Client: A phenylalanine on a strand of thioredoxin lies under two helices of this 65-residue minibinder.

The thioredoxin target is: MATIDVTEENFEQTVTSEGITLVDAWADWCGPCKRFAPVYEKASEEHTDATFAKLDTEANQGLASALEIQSIPTLMIFRDGILVFREAGALPPAALEDLLKQVKDLDMAEVRRQVEEQNAQQA

The starting binder is: DKLLEAAKKKLEENGIDYDLVAPLFKLQLKIGSKIAEERGEDDIEAIAERVLRNFLFIYRQMARQ

Computed backbone of the complex, before any changes:
Amino acid sequence: MATIDVTEENFEQTVTSEGITLVDAWADWCGPCKRFAPVYEKASEEHTDATFAKLDTEANQGLASALEIQSIPTLMIFRDGILVFREAGALPPAALEDLLKQVKDLDMAEVRRQVEEQNAQQA
Amino acid sequence: DKLLEAAKKKLEENGIDYDLVAPLFKLQLKIGSKIAEERGEDDIEAIAERVLRNFLFIYRQMARQ
């Protein structure tokens, strides 16, 4: 299974899973989304160790609003339940490939330490 | 790198210590820069602002909630 659909019902469960989860926010009326879709689909078939999710922003307007999506496509990447990347606009194939490499190489112990320090400062 | 310095300045203007957030901020900056090159964008301040805006969403999500 290459890509999966996320909705308001399964979004949290999907993005909080261990490993890497990508979310492509899209809509039928969006030309750039249609051009990005084959790039995203191909990557999903080549990177079976990550979850490639799609969020239909028309069908899930409340979730799209909560995620503050103001333009589409918007790509978000979660690793181990932590949002680690967000970018509006379609990514070229080379940029998407480099992004996945960088996300896989993240020092998650350092990322988790940052989260803990930020939360302590907000006391 | 002029983009890095511009982006660091915008981060500091938002009260965020670069050294605290460097791993994710650098990721956002590196990919944002690559996207800008592919789009032919050369306005360093505009690119830095977009990188910061994307990162601020991530930063807010890191808070316990």
């Amino acid at each position: 299974m290459a890509t999966i659909d996320v909705t308001e019902e399964n979004f949290e469960q999907t993005v909080t899973s261990e490993g890497i989860t990508l979310v492509d926010a899209w809509a039928d009326w969006c030309g750039p989304c249609k051009r990005f879709a084959p790039v995203y689909e191909k990557a999903s078939e080549e990177h079976t160790d990550a979850t490639f999710a799609k969020l239909d922003t028309e069908a899930n307007q409340g979730l799209a609003s909560a995620l503050e999506i103001q333009s589409i496509p918007t790509l978000m990447i979660f690793r181990d339940g932590i949002l680690v990347f967000r970018e509006a606009g379609a990514l070229p194939p080379a940029a998407l490939e480099d992004l996945l490499k960088q996300v896989k190489d993240l020092d998650m112990a350092e990322v988790r330490r940052q989260v803990e320090e930020q939360n302590a400062q907000q006391a | 790198d002029k983009l890095l310095e511009a982006a660091k300045k915008k981060l500091e203007e938002n009260g965020i210590d670069y050294d605290l957030v460097a791993p994710l901020f650098k990721l956002q900056l590196k990919i944002g820069s690559k996207i800008a090159e592919e789009r032919g964008e050369d306005d360093i301040e505009a690119i830095a602002e977009r990188v910061l805006r994307n990162f601020l969403f991530i930063y807010r999500q890191m808070a316990r909630q």

Consultant: That is target F85. Residues we name up to 65 are the binder's, and higher numbers are the target's. All structures and binding effects here are computational predictions, with no experimental measurements behind them.

Client: Binder L24 rests against target V84, L106 and V111. What does L24G do?

Consultant: The candidate scores below the starting baseline. Glycine only grazes Q114, so it probably leaves a hydrophobic patch uncovered and may loosen the helix.

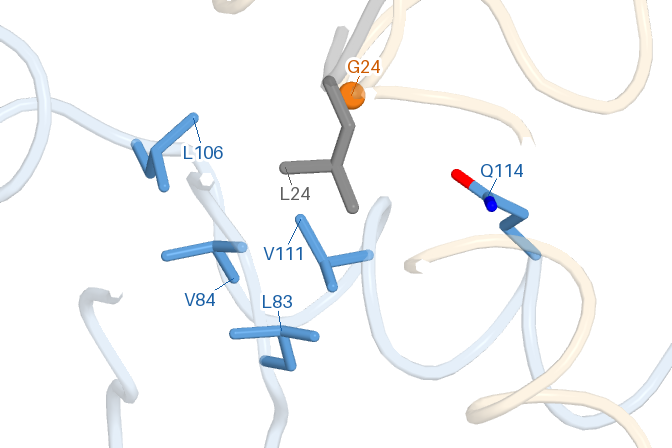
L24G, with the old residue in gray, the new in orange, and target residues including V84, L106 and V111 in blue. Throughout, dashed lines are the polar contacts of just the one model drawn; the text follows the consensus of the predictions, so the two can differ.

Client: And L20Q, where the leucine lies against target E117?

Consultant: Predicted affinity is about the same, so leucine stays. The glutamine makes a backbone hydrogen bond to Q114, apparently an even trade.

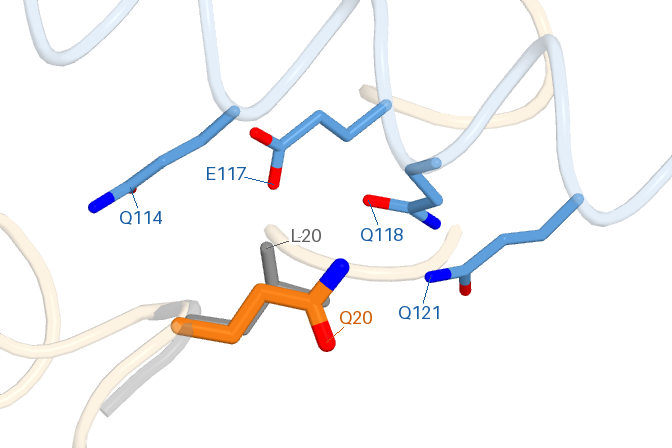
L20Q beside target Q114, E117, Q118 and Q121.

Client: I31 contacts target F85, D98 and L99. How does I31A fare?

Consultant: It scores level with the baseline and is not kept. Alanine still reaches F85, while binder L27 shifts from F85 to L106. The extra bulk seems dispensable.

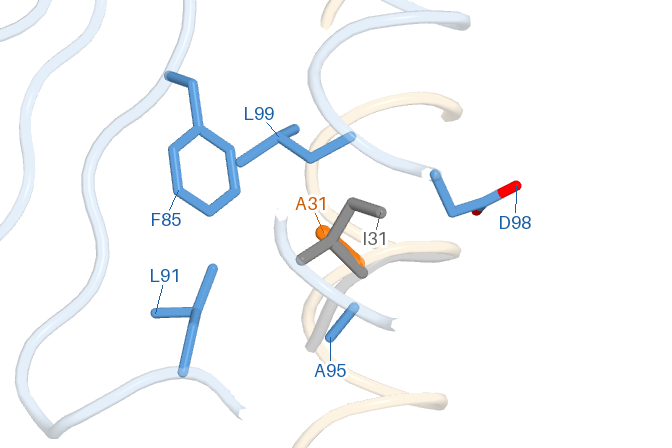
I31A with target F85, D98 and L99.

Client: What about I31R, against those same neighbours?

Consultant: Predicted affinity decreases. Arginine meets F85 and L91, but binder K34 loses A95 and E38 loses P92. Since alanine is tolerated, the likely trouble is a long, charged chain in a mostly nonpolar spot.

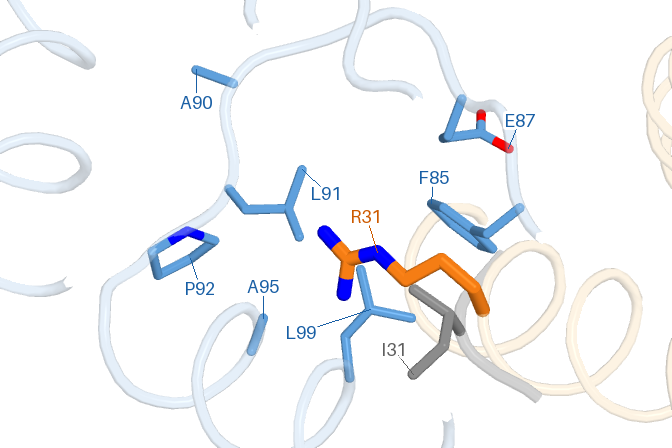
I31R among target F85, L91, P92 and A95.

Client: Back at the leucine beside target E117, what comes of L20S?

Consultant: There is no appreciable change, and the baseline stands. Both S20 and binder D19 make backbone hydrogen bonds to Q114, without evident benefit.

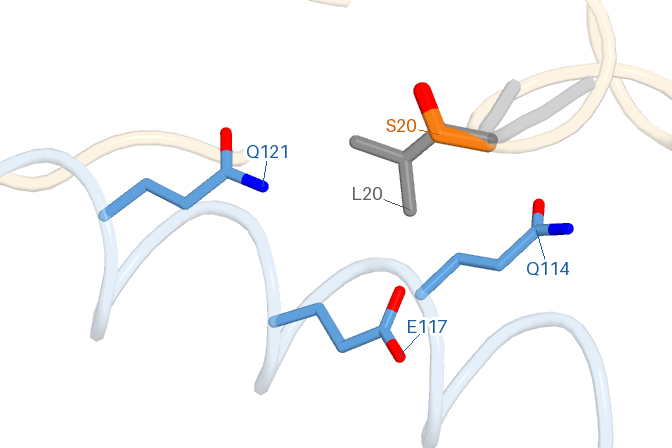
L20S near target Q114, E117 and Q121.

Client: R60 forms a salt bridge with target E68. What happens with R60P?

Consultant: This scores below the baseline. Proline has no lasting target contact, and binder F57 loses L67 and L83. The missing charge pair, a distorted helix or both could be responsible.

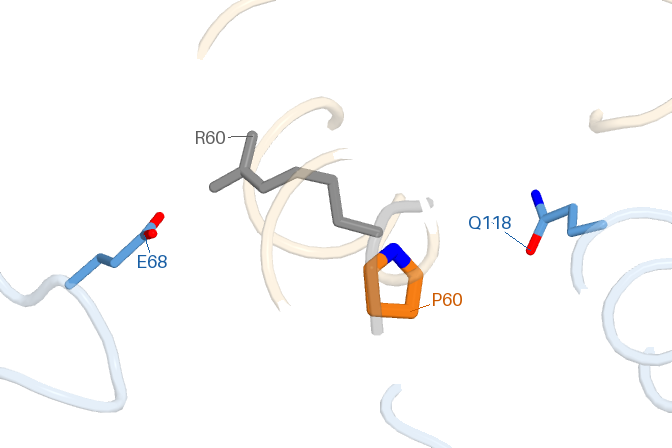
R60P with target E68 and Q118.

Client: M62 leans on target Q114 and V115. Does M62S matter?

Consultant: Predicted affinity hardly moves, so methionine remains. Serine still touches V115, which suggests that a long side chain is optional here.

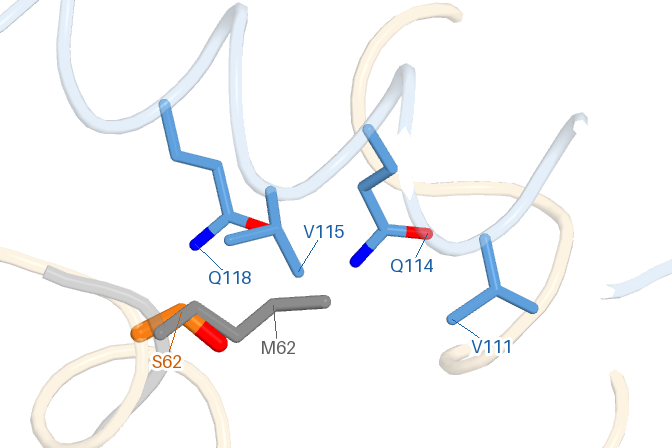
M62S alongside target Q114, V115 and Q118.

Client: And V21T, at the valine touching target Q114?

Consultant: The candidate roughly ties with the baseline and is set aside. Threonine only brushes Q114, so that contact probably contributes little.

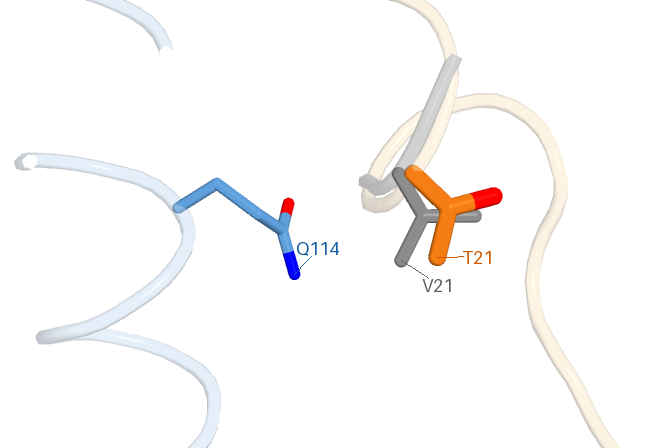
V21T next to target Q114.

Client: P23 has only glancing contact with target L106, E110 and Q114. What does P23V give?

Consultant: Predicted affinity increases, and this becomes the baseline. Valine settles against E110 and V111, binder L27 gains L106, and binder N54 gains a hydrogen bond to the A88 backbone. Closer packing is a plausible cause, as is relieving proline's constraint on the helix.

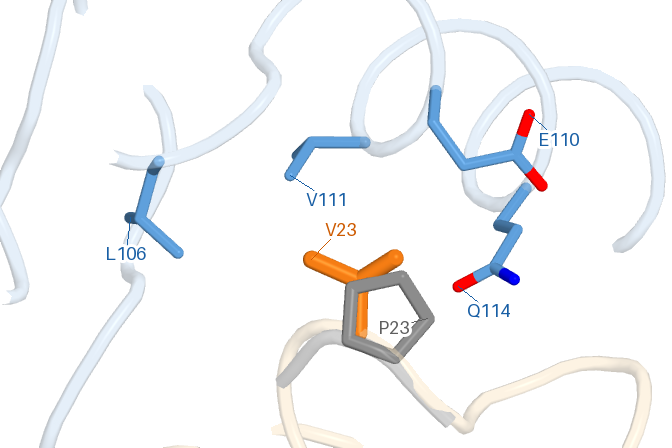
P23V with target L106, E110, V111 and Q114.

Client: N54 now lies against target R86 and E87, hydrogen bonding to E87 and the A88 backbone. What about N54W?

Consultant: It scores far below the baseline. Tryptophan touches all three residues but makes neither hydrogen bond. This strand seems to need a compact polar partner, for which a large ring is a poor replacement.

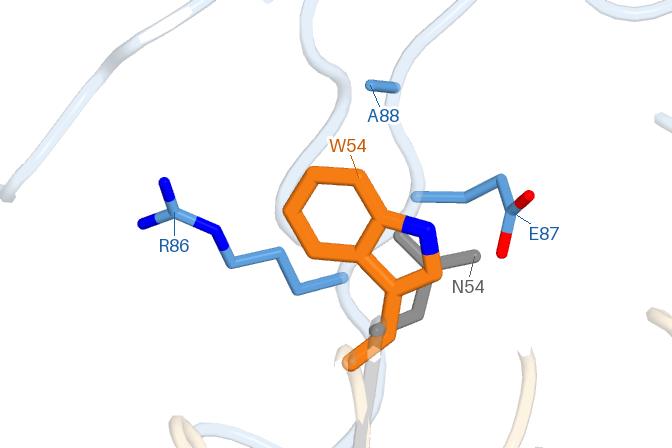
N54W beside target R86, E87 and A88.

Client: R50 starts out in a salt bridge with target E87 but scarcely reaches it in this baseline. How does R50A compare?

Consultant: The two score alike, and arginine stays. Alanine makes no persistent contact, but there was apparently little to lose.

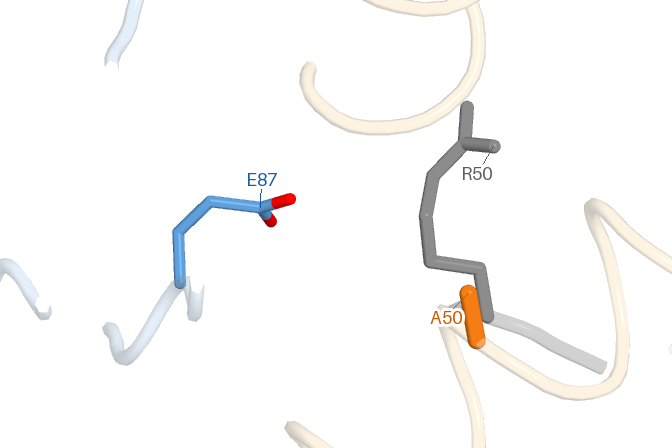
R50A with target E87.

Client: L20 now just skims target Q114, E117, Q118 and Q121. What is the effect of L20D?

Consultant: This substitution scores above the baseline and is carried forward with P23V. Aspartate sits near E117, a like charge, so the contacts do not explain the gain. Glutamine and serine made no difference on the earlier baseline, which hints that polarity alone is not enough.

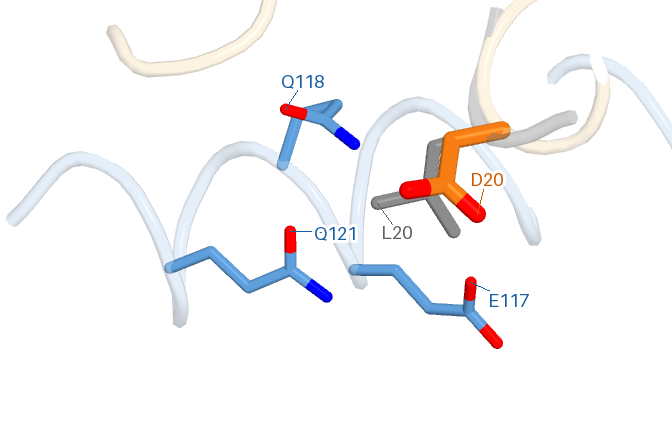
L20D near target E117, Q118 and Q121.

Client: L27 nestles among target F85, Q102 and L106. And L27F?

Consultant: Predicted affinity decreases. The ring keeps those neighbours and adds L99 and V103, while contacts shift at binder K30, I31 and K34. It may be too bulky to fit without displacing the helix.

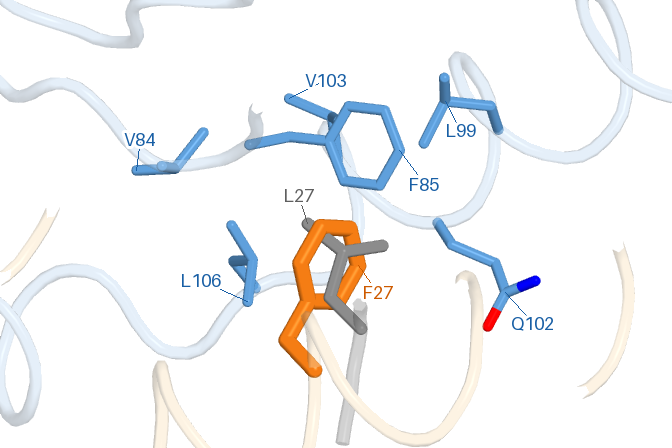
L27F among target F85, L99, Q102, V103 and L106.

Client: F57 sits against target L67, E68, L83 and R86. How does F57W do?

Consultant: The result is a score below the baseline. Tryptophan retains the other contacts but loses L83, suggesting that the smaller ring fits this hollow better.

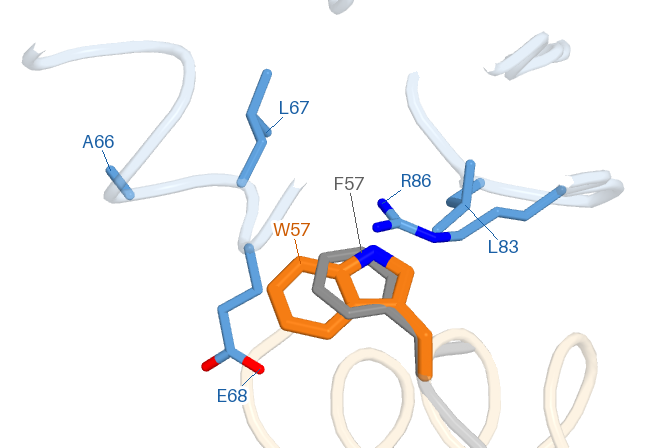
F57W with target L67, E68, L83 and R86.

Client: K34 runs along target A94, A95 and D98. What follows from K34R?

Consultant: Predicted affinity is essentially unchanged, so lysine is retained. Arginine touches both alanines and forms a salt bridge with D98, whose value may be offset by competition from water.

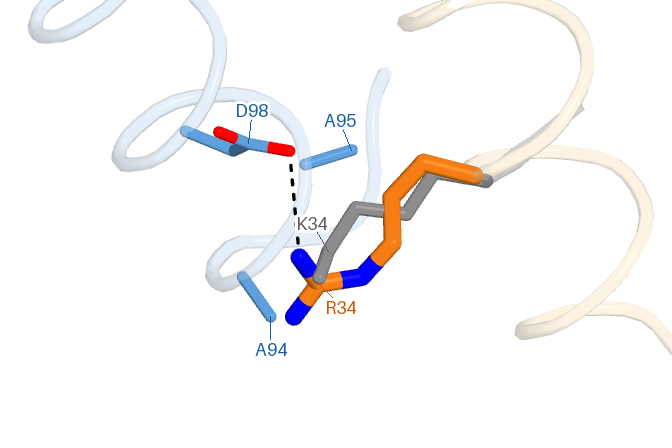
K34R beside target A94, A95 and D98.

Client: A22 makes faint contact with target Q114. What about A22S?

Consultant: It scores above the baseline and joins P23V and L20D. Serine hydrogen bonds to Q114 through both side chain and backbone, and binder V23 adds a backbone bond. This small network probably holds the glutamine in place.

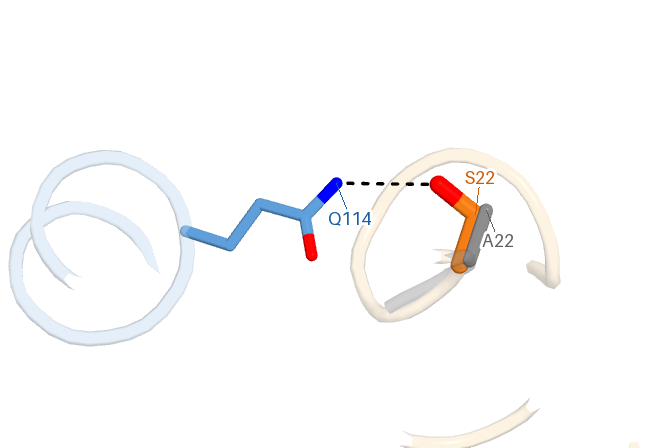
A22S next to target Q114.

Client: Q28 rests on target F85 and hydrogen bonds to the R86 backbone. How does Q28N turn out?

Consultant: Predicted affinity decreases sharply. Asparagine still touches F85 and bonds to the backbones of both V84 and R86. However, binder L27 loses F85, K34 loses A94, and S22 loses its backbone bond to Q114. The shorter side chain may pull the helix out of position to reach the strand.

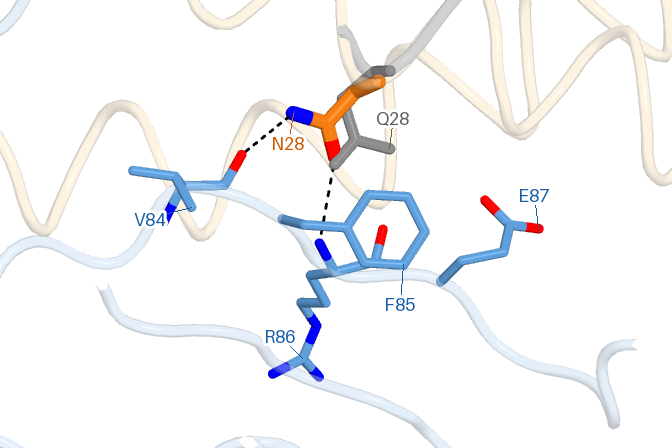
Q28N with target V84, F85, R86 and E87.

Client: Which design comes out best overall?

Consultant: The one carrying L20D, A22S and P23V. It scores far above the start, and its interface is predicted with confidence.

Its sequence is: DKLLEAAKKKLEENGIDYDDVSVLFKLQLKIGSKIAEERGEDDIEAIAERVLRNFLFIYRQMARQ

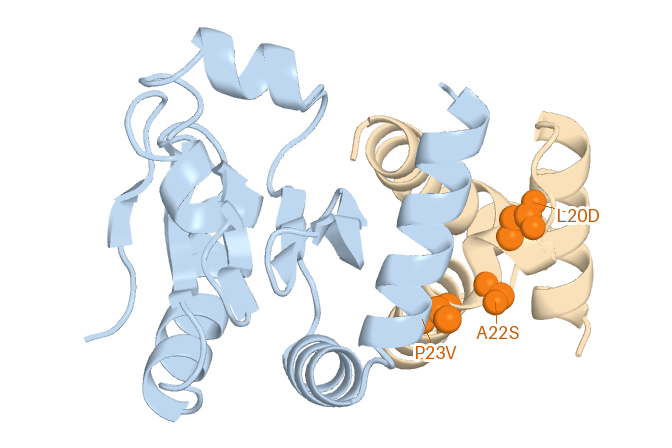
The final complex, with the target in pale blue, the binder in pale orange, and side chains that differ from the start as orange spheres.

Client: So what does this target want from a binder?

Consultant: The predictions favor polar side chains of just the right reach along the target strand around F85: glutamine at binder position 28 for the R86 backbone, and asparagine at 54 for E87 and A88. Around them, they favor fitted hydrophobic residues, with leucine at 24 and 27 and phenylalanine at 57, plus arginine at 60 facing target E68. Toward the target helix bearing V111 and Q114, they prefer valine at 23 for packing, serine at 22 for hydrogen bonding and, for unclear reasons, aspartate at 20.

Binder positions 21, 34, 50 and 62 tolerate the substitutions tried, and 31 accepts alanine. The predictions argue against glycine at 24, arginine at 31, proline at 60 and bulkier side chains at 27 or 57, and most strongly against shortening 28 or placing a large ring at 54.